# Engineering a nanobody against a putative zinc ribbon protein

The target was a putative zinc ribbon domain-containing protein, or possibly one domain of it. Its binding site combined a loop near the amino terminus with helices bearing aromatic, aliphatic and polar side chains.

Target sequence: MKTCIACGMPMKDASEFAAGDLSKDYCVHCARPDGSMQSYTEKLDGFSSFIMKTQGLNKEVADETARNIMKTLPAWQ

Starting nanobody (VHH) sequence: QVQLVESGGGLVQPGGSLRLSCAASGFTISDYMMTWVRQAPGKGPEWIAVILVSGIIVRTDSTKGRFTISRDNAKNTLYLQMTSLKPEDTALYYCAKLQEGLDDGDYRGPGTQVTVSS

This is the structural model for those sequences.
Amino acid sequence: MKTCIACGMPMKDASEFAAGDLSKDYCVHCARPDGSMQSYTEKLDGFSSFIMKTQGLNKEVADETARNIMKTLPAWQ
Amino acid sequence: QVQLVESGGGLVQPGGSLRLSCAASGFTISDYMMTWVRQAPGKGPEWIAVILVSGIIVRTDSTKGRFTISRDNAKNTLYLQMTSLKPEDTALYYCAKLQEGLDDGDYRGPGTQVTVSS
């Protein structure tokens, strides 16, 4: 089972891989529309916004949470 | 439909321990980053810990290592083991799914109240 290097999500089906491309090591949520991987800043902003939306955390806390998680993922080491 | 239901809260004396449970349905918890968050009366929410798909744990410094997140994938359940509880730990505790799912929006449970008092 492959996991996304940028967010840690398992990629079980081709639809979960960036651009449906099984050779990619990052998922659709971490890709840009053209299939390339988001930058650190792009992913941080998106992940922080997702945390705010889903958990009700304010921006400072969501940013801190996102940074702490991203430090542990292969794409951002 | 994704559901998260917390339990295990209650009234506990200072210095005591509690284990909170978060039963998940509609998704497999081992496929997502899972977190515990608390909200004390009159304060904004505070994240406590997250467990990654890999099993790596990231914890807030504010609990000084007294709280441990874990999961039981066979039961599809997330846990928060709390020890050395203090009155300042009094809050509504809820679990949440941190990664975007295929068909669902915001997913957190309604929470379980923990009250630390004599």

Residues are numbered sequentially along each chain, not by an antibody scheme. All structures and binding outcomes were computed by a model that assessed each interface; none was measured.

In the starting design, binder Met33 in CDR1 lay against target Cys7, Phe47 and Ile69. CDR2 reached target Pro10, Asn68 and Thr72, among others, while CDR3 met target Met9, His29, Phe50 and Gln55. This design was the first running best, and each variant was built on the running best of the time.

## 1. D31M/G101R

D31M/G101R probably left predicted binding about as tight as before. Binder Asp31 had formed a salt bridge with target Lys12; methionine gave this up, kept target Pro10 and reached target Met1. In CDR3, Arg101 met target His29, where glycine had had no steady partner. Gains and losses may have cancelled, and the starting design was retained.

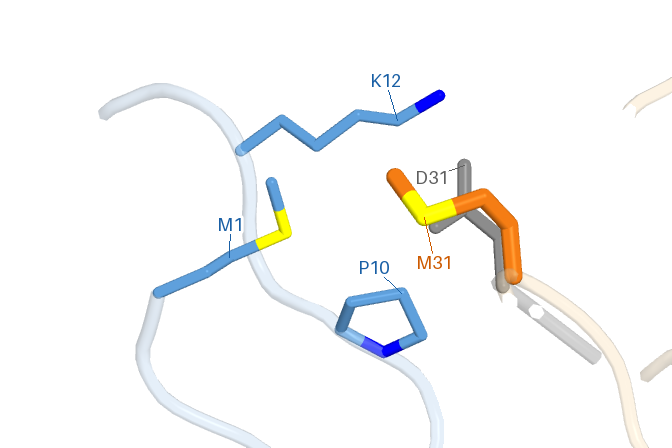
D31M is shown with target Met1, Pro10 and Lys12, with the old side chain gray, the new one orange and target residues blue. In every panel, a dashed line is a polar contact in that particular model; some don't hold up in repeat predictions, and the text doesn't count them.

## 2. G101R/D106S

As for G101R/D106S, the binder ended up binding better in the model. This time binder Arg101 lay against target Met9, hydrogen-bonded to the Pro10 backbone and formed a salt bridge with Glu16, despite the like charge of target Lys12 nearby. Binder position 106 had no steady contact before or after, and binder Pro45 lost target Leu57. The arginine contacts offered a plausible explanation, although neither change was tested alone. Both were carried forward.

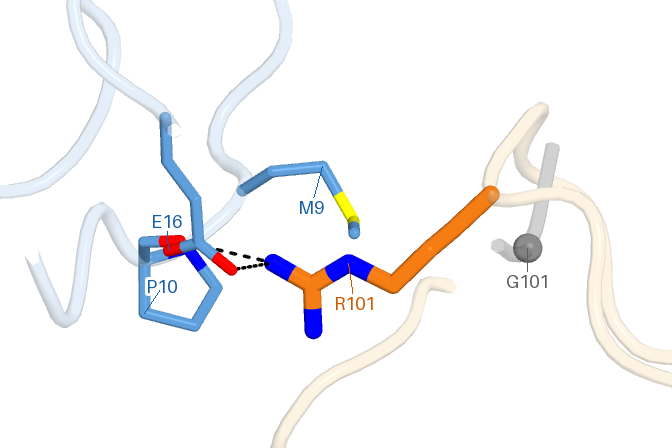
G101R is shown with target Met9, Pro10 and Glu16.

## 3. D31M

With D31M alone, the predicted interaction was essentially undisturbed. Binder Met31 touched target Met1, Pro10 and Lys12, so broader nonpolar contact may have compensated for the lost salt bridge to Lys12. The change was not kept.

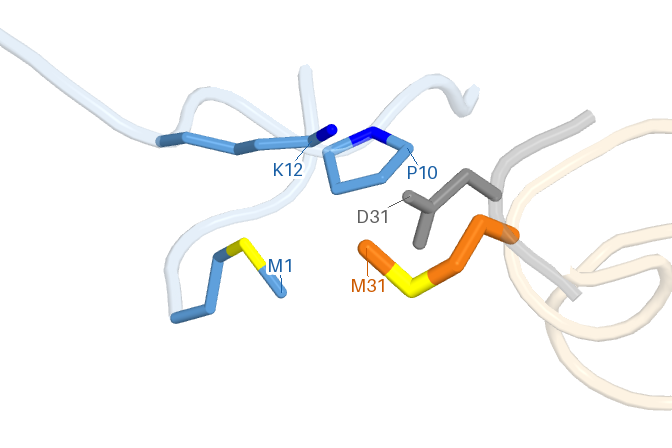
D31M is shown beside target Met1, Pro10 and Lys12.

## 4. Q99W

Introduced into the running best, Q99W produced a loss in predicted binding and was dropped. In CDR3, Gln99 had touched target Met9 and hydrogen-bonded to the backbone of target Cys7. Tryptophan kept only the Met9 contact, and binder Asp31 lost target Pro10. New framework contacts with target Leu57 and Thr65 apparently did not make up for these losses.

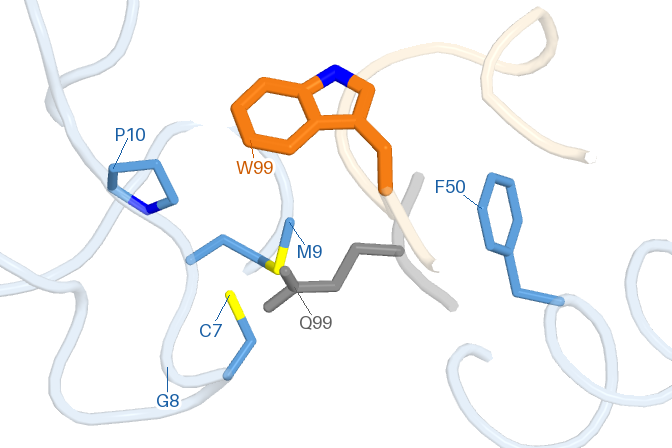
Q99W is shown with target Cys7, Gly8, Met9, Pro10 and Phe50.

## 5. R101S/S106A

In silico, R101S/S106A lowered affinity for the target and was not kept. Binder Ser101 only grazed target His29, giving up the arginine's contacts with target Met9, Pro10 and Glu16, and binder Gln99 also lost Met9. Since binder position 106 still had no steady partner, shortening residue 101 was the likelier cause.

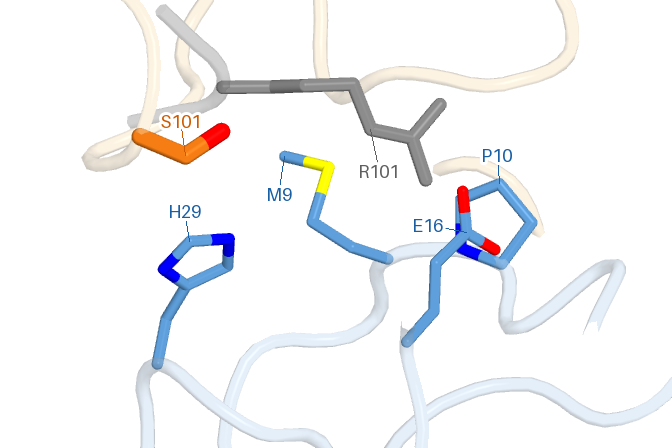
R101S is shown with target Met9, Pro10, Glu16 and His29.

## 6. T28S/M33D/S54D/R101S

T28S/M33D/S54D/R101S was predicted to leave the binder holding the target far less tightly, and was discarded. The model could not place the variant reliably, so only the old contacts offered clues. Binder Thr28 and Ser54 had had no steady partners, whereas Met33 had rested against target Phe47 and Ile69. A carboxylate there would be costly to bury, and losing binder Arg101 may have added to the damage.

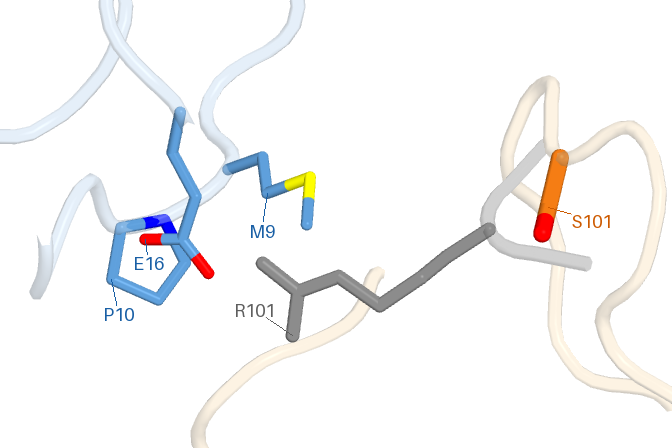
R101S is shown near target Met9, Pro10 and Glu16.

## 7. M33K/R101K

As for M33K/R101K, predicted binding ended up far worse, with no dependable arrangement of the complex. Binder Lys33 would bring a charge to nonpolar target Phe47 and Ile69. Binder Lys101 preserved the positive charge but lacked arginine's branched hydrogen-bonding group. Either change could have contributed, and neither was kept.

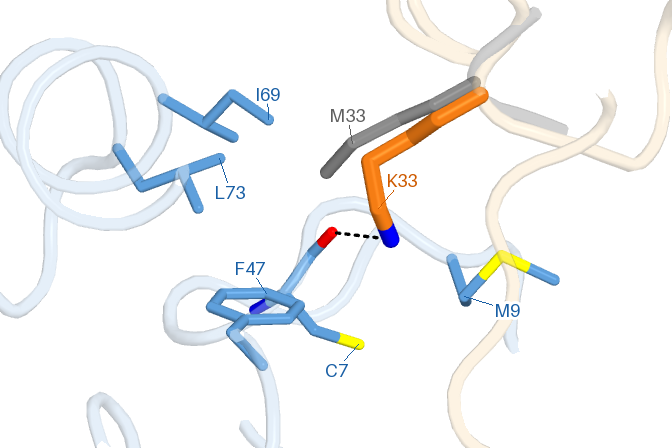
M33K is shown with target Cys7, Met9, Phe47, Ile69 and Leu73.

## 8. I56R/E100K

Due to I56R/E100K, the modelled interaction was severely undermined, and the pair was dropped. Binder Ile56 in CDR2 had touched target Thr72, and Glu100 in CDR3 had touched target Phe50. Long, positive side chains may have suited one or both sites poorly, but the variant's position was too uncertain to tell.

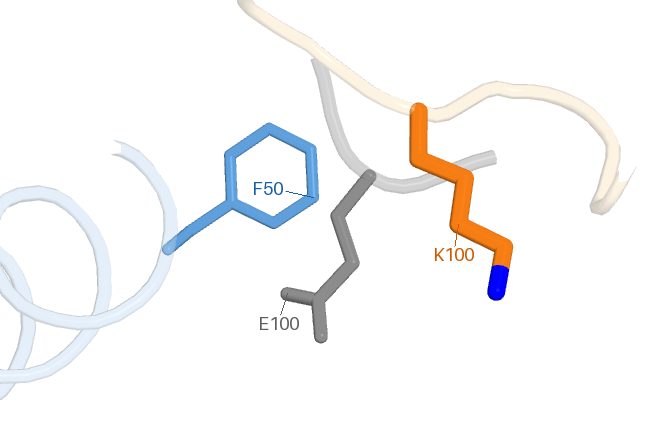
E100K is shown with target Phe50.

## 9. I56T

Introduced into the running best, I56T produced no net change in predicted binding. Binder Thr56 preserved the contact with target Thr72, although binder Val53 lost target Pro10. Threonine is beta-branched like isoleucine, which may explain why it was tolerated. The running best stayed as it was.

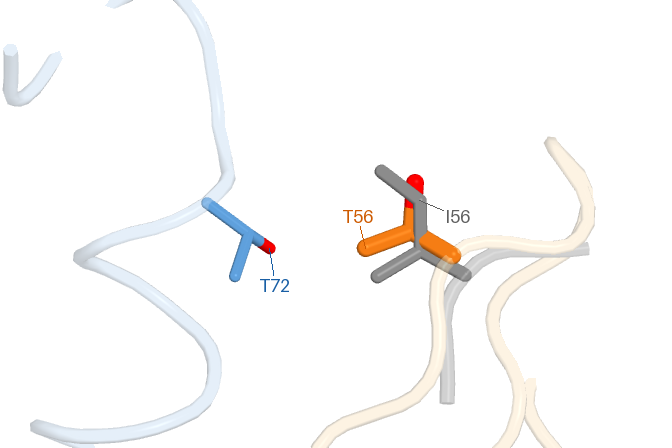
I56T is shown with target Thr72.

## 10. Q99S

In silico, Q99S sharply lowered affinity and was discarded. No reliable complex emerged, but serine was presumably too short to reach the target's Cys7 backbone and cover Met9 as glutamine had. Together with Q99W, this suggested that binder position 99 needed both a particular length and a suitably placed polar group.

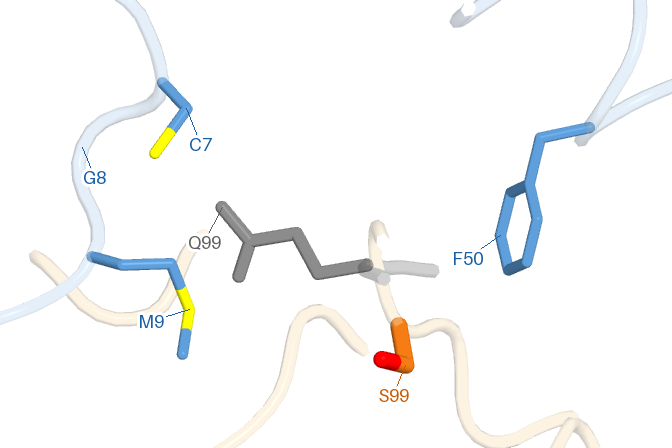
Q99S is shown with target Cys7, Gly8, Met9 and Phe50.

## 11. I29F/S54D/R101S/S106D

I29F/S54D/R101S/S106D was predicted to leave binding far weaker, and was not kept. The variant could not be positioned with confidence. Of the binder residues replaced, only Arg101 had steadily touched the target, making its loss a likely contributor. The other changes might have altered loop shape or added unfavorable negative charge.

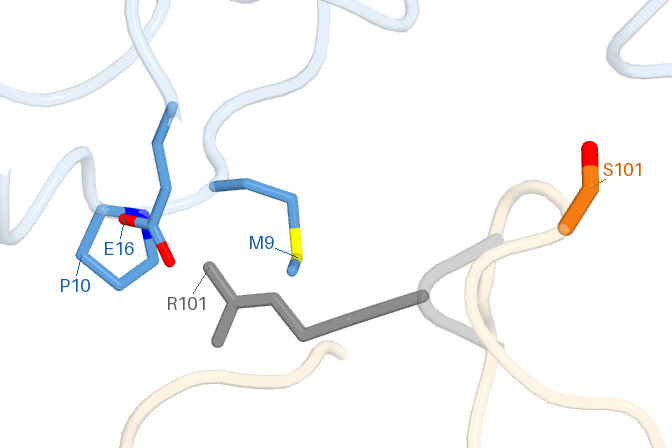
R101S is shown with target Met9, Pro10 and Glu16, with the variant laid onto the earlier design's pose.

## 12. T28S/D31M/Y32W/I56T

As for T28S/D31M/Y32W/I56T, the binder ended up with better predicted binding, and all four changes were carried forward. Binder Met31 traded the salt bridge for contact with target Met1, Pro10 and Lys12. Binder Trp32 in CDR1 touched target Met9, as tyrosine had; binder Thr56 kept target Thr72, and binder Ser28 had no steady partner. D31M and I56T had each been neutral alone, so the gain may have come from the larger ring, from T28S or from the combination.

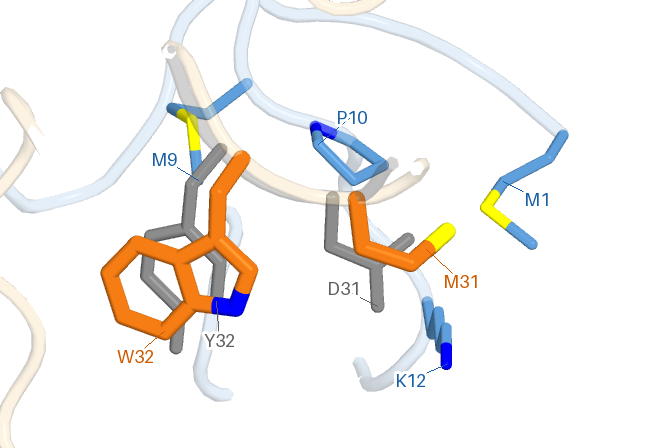
D31M/Y32W is shown with target Met1, Met9, Pro10 and Lys12.

## 13. L52I

Due to L52I, the computed interaction was undermined, so leucine stayed. In CDR2, Leu52 had rested against target Leu73, whereas isoleucine only brushed target Ile69, Thr72 and Leu73. The two side chains are isomers, which suggested that the position of the branch determined the fit.

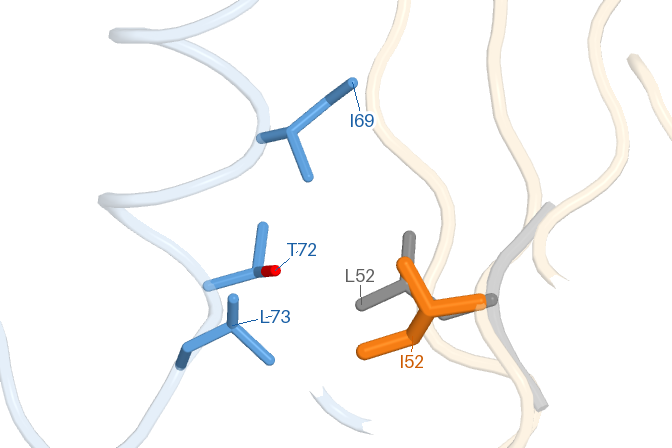
L52I is shown with target Ile69, Thr72 and Leu73.

## 14. M31L

Introduced into the running best, M31L produced a loss in predicted binding and was dropped. Binder Met31 had spanned target Met1, Pro10 and Lys12, but leucine merely skimmed Met9 and Pro10. Binder Trp47 gained a contact, while Tyr94, Leu98 and Tyr107 lost theirs with target Gln55, Ile51 and Phe50, respectively. Leucine perhaps failed because it offered neither methionine's flexible reach nor aspartate's charge.

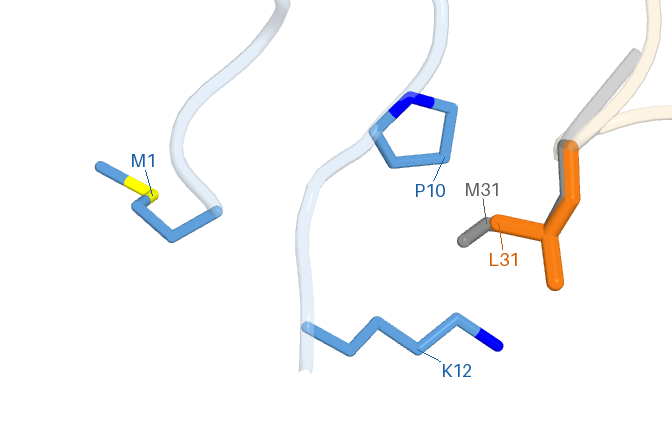
M31L is shown with target Met1, Pro10 and Lys12.

## 15. M33F/Q99V

In silico, M33F/Q99V greatly lowered affinity and was discarded. Binder residue 33 left target Phe47 and Ile69 for Gly8 and Met9, while binder residue 99 left target Cys7 and Met9 for Phe50. Binder Tyr94 also lost its hydrogen bond to target Gln55. Hydrophobicity alone seemed insufficient to preserve the fit, though the two effects could not be separated.

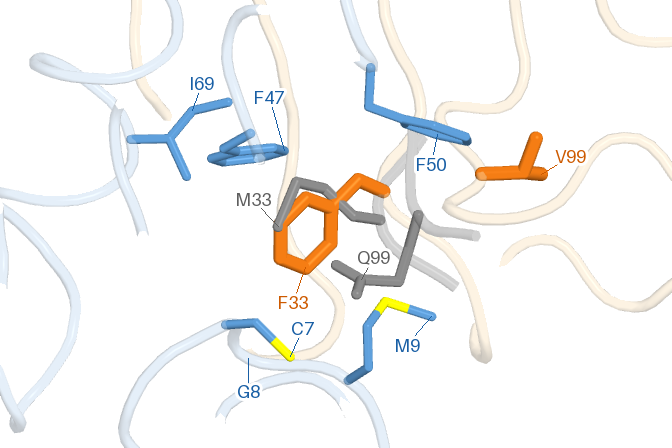
M33F/Q99V is shown with target Cys7, Gly8, Met9, Phe47, Phe50 and Ile69.

## 16. M31D/W32Y/S54D/R101S

M31D/W32Y/S54D/R101S was predicted to leave the binder far less tightly bound, and was not kept. Binder Asp31 regained the salt bridge to target Lys12 but lost Met1 and Pro10. Binder positions 32 and 101 both lost target Met9, and binder Met33 exchanged target Ile69 for Met9. Binder Asp54 had no steady partner. Thinner coverage of the target's amino-terminal loop was a plausible cause.

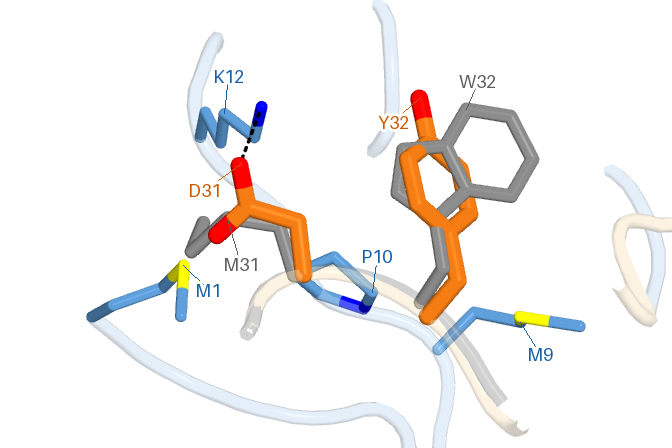
M31D/W32Y is shown with target Met1, Met9, Pro10 and Lys12.

## 17. M33I/V58T/Q99I/R101I

As for M33I/V58T/Q99I/R101I, modelled binding ended up far worse, and the variant was dropped. Its placement was unreliable. Binder Val58 in CDR2 had touched target Asn68, while the other replaced residues had covered target Cys7, Met9, Phe47 and Ile69. Beta-branched isoleucine may have lacked the reach of those longer side chains, but no single change could be blamed.

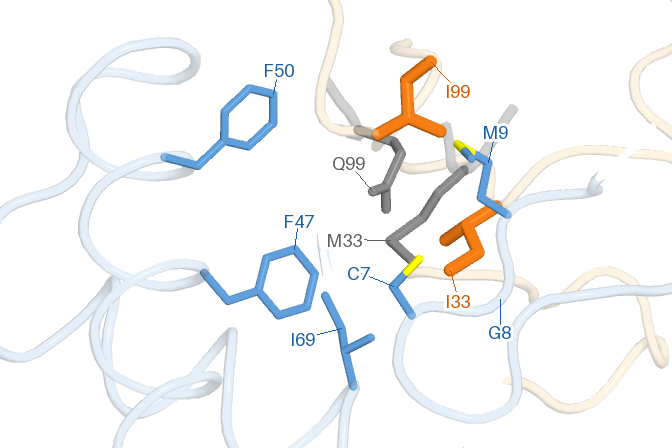
M33I/Q99I is shown with target Cys7, Gly8, Met9, Phe47, Phe50 and Ile69.

## 18. L102K

Due to L102K, the predicted interaction was reinforced, and the change was kept. In CDR3, Leu102 had touched target His29, whereas lysine had no steady partner; binder Trp32 also lost target Met9. The contacts did not explain the gain.

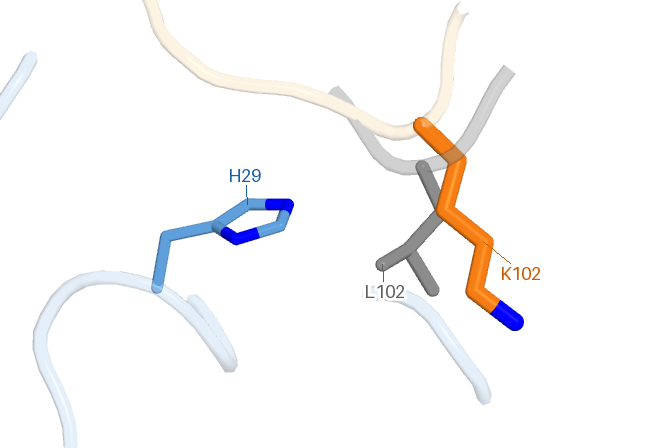
L102K is shown with target His29.

## The resulting design

The overall best was variant 18, carrying T28S/D31M/Y32W/I56T/G101R/L102K/D106S. It was predicted to bind far better than the starting design, with moderate confidence in the modelled interface.

Final sequence: QVQLVESGGGLVQPGGSLRLSCAASGFSISMWMMTWVRQAPGKGPEWIAVILVSGTIVRTDSTKGRFTISRDNAKNTLYLQMTSLKPEDTALYYCAKLQERKDDGSYRGPGTQVTVSS

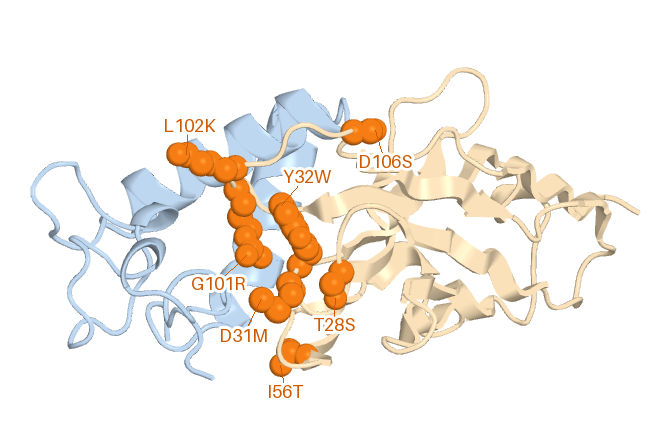
The final complex is shown with the target pale blue, the binder pale orange and side chains that differ from the start as orange spheres.

## What this target wants from a binder

At the target's amino-terminal loop, the predictions favored long, flexible side chains. Binder Gln99 supplied a hydrogen bond to the target's Cys7 backbone, and binder Arg101 covered target Met9, although its salt bridge did not persist. Binder position 31 accepted methionine or aspartate, both able to reach target Lys12.

Against the target's helices and adjoining loops, they favored well-fitted nonpolar groups: binder Met33 on target Phe47 and Ile69, and binder Leu52 on target Leu73. Binder Trp47, Val50, Tyr94, Leu98 and Tyr107 also lined this surface but were never varied. Binder position 56 tolerated isoleucine or threonine, and position 102 favored lysine over leucine.

The predictions argued against serine or tryptophan at binder position 99, isoleucine at 52 and leucine at 31. They also disfavored I56R/E100K and every variant that replaced binder Met33 or Arg101, although those changes were tested only in combination.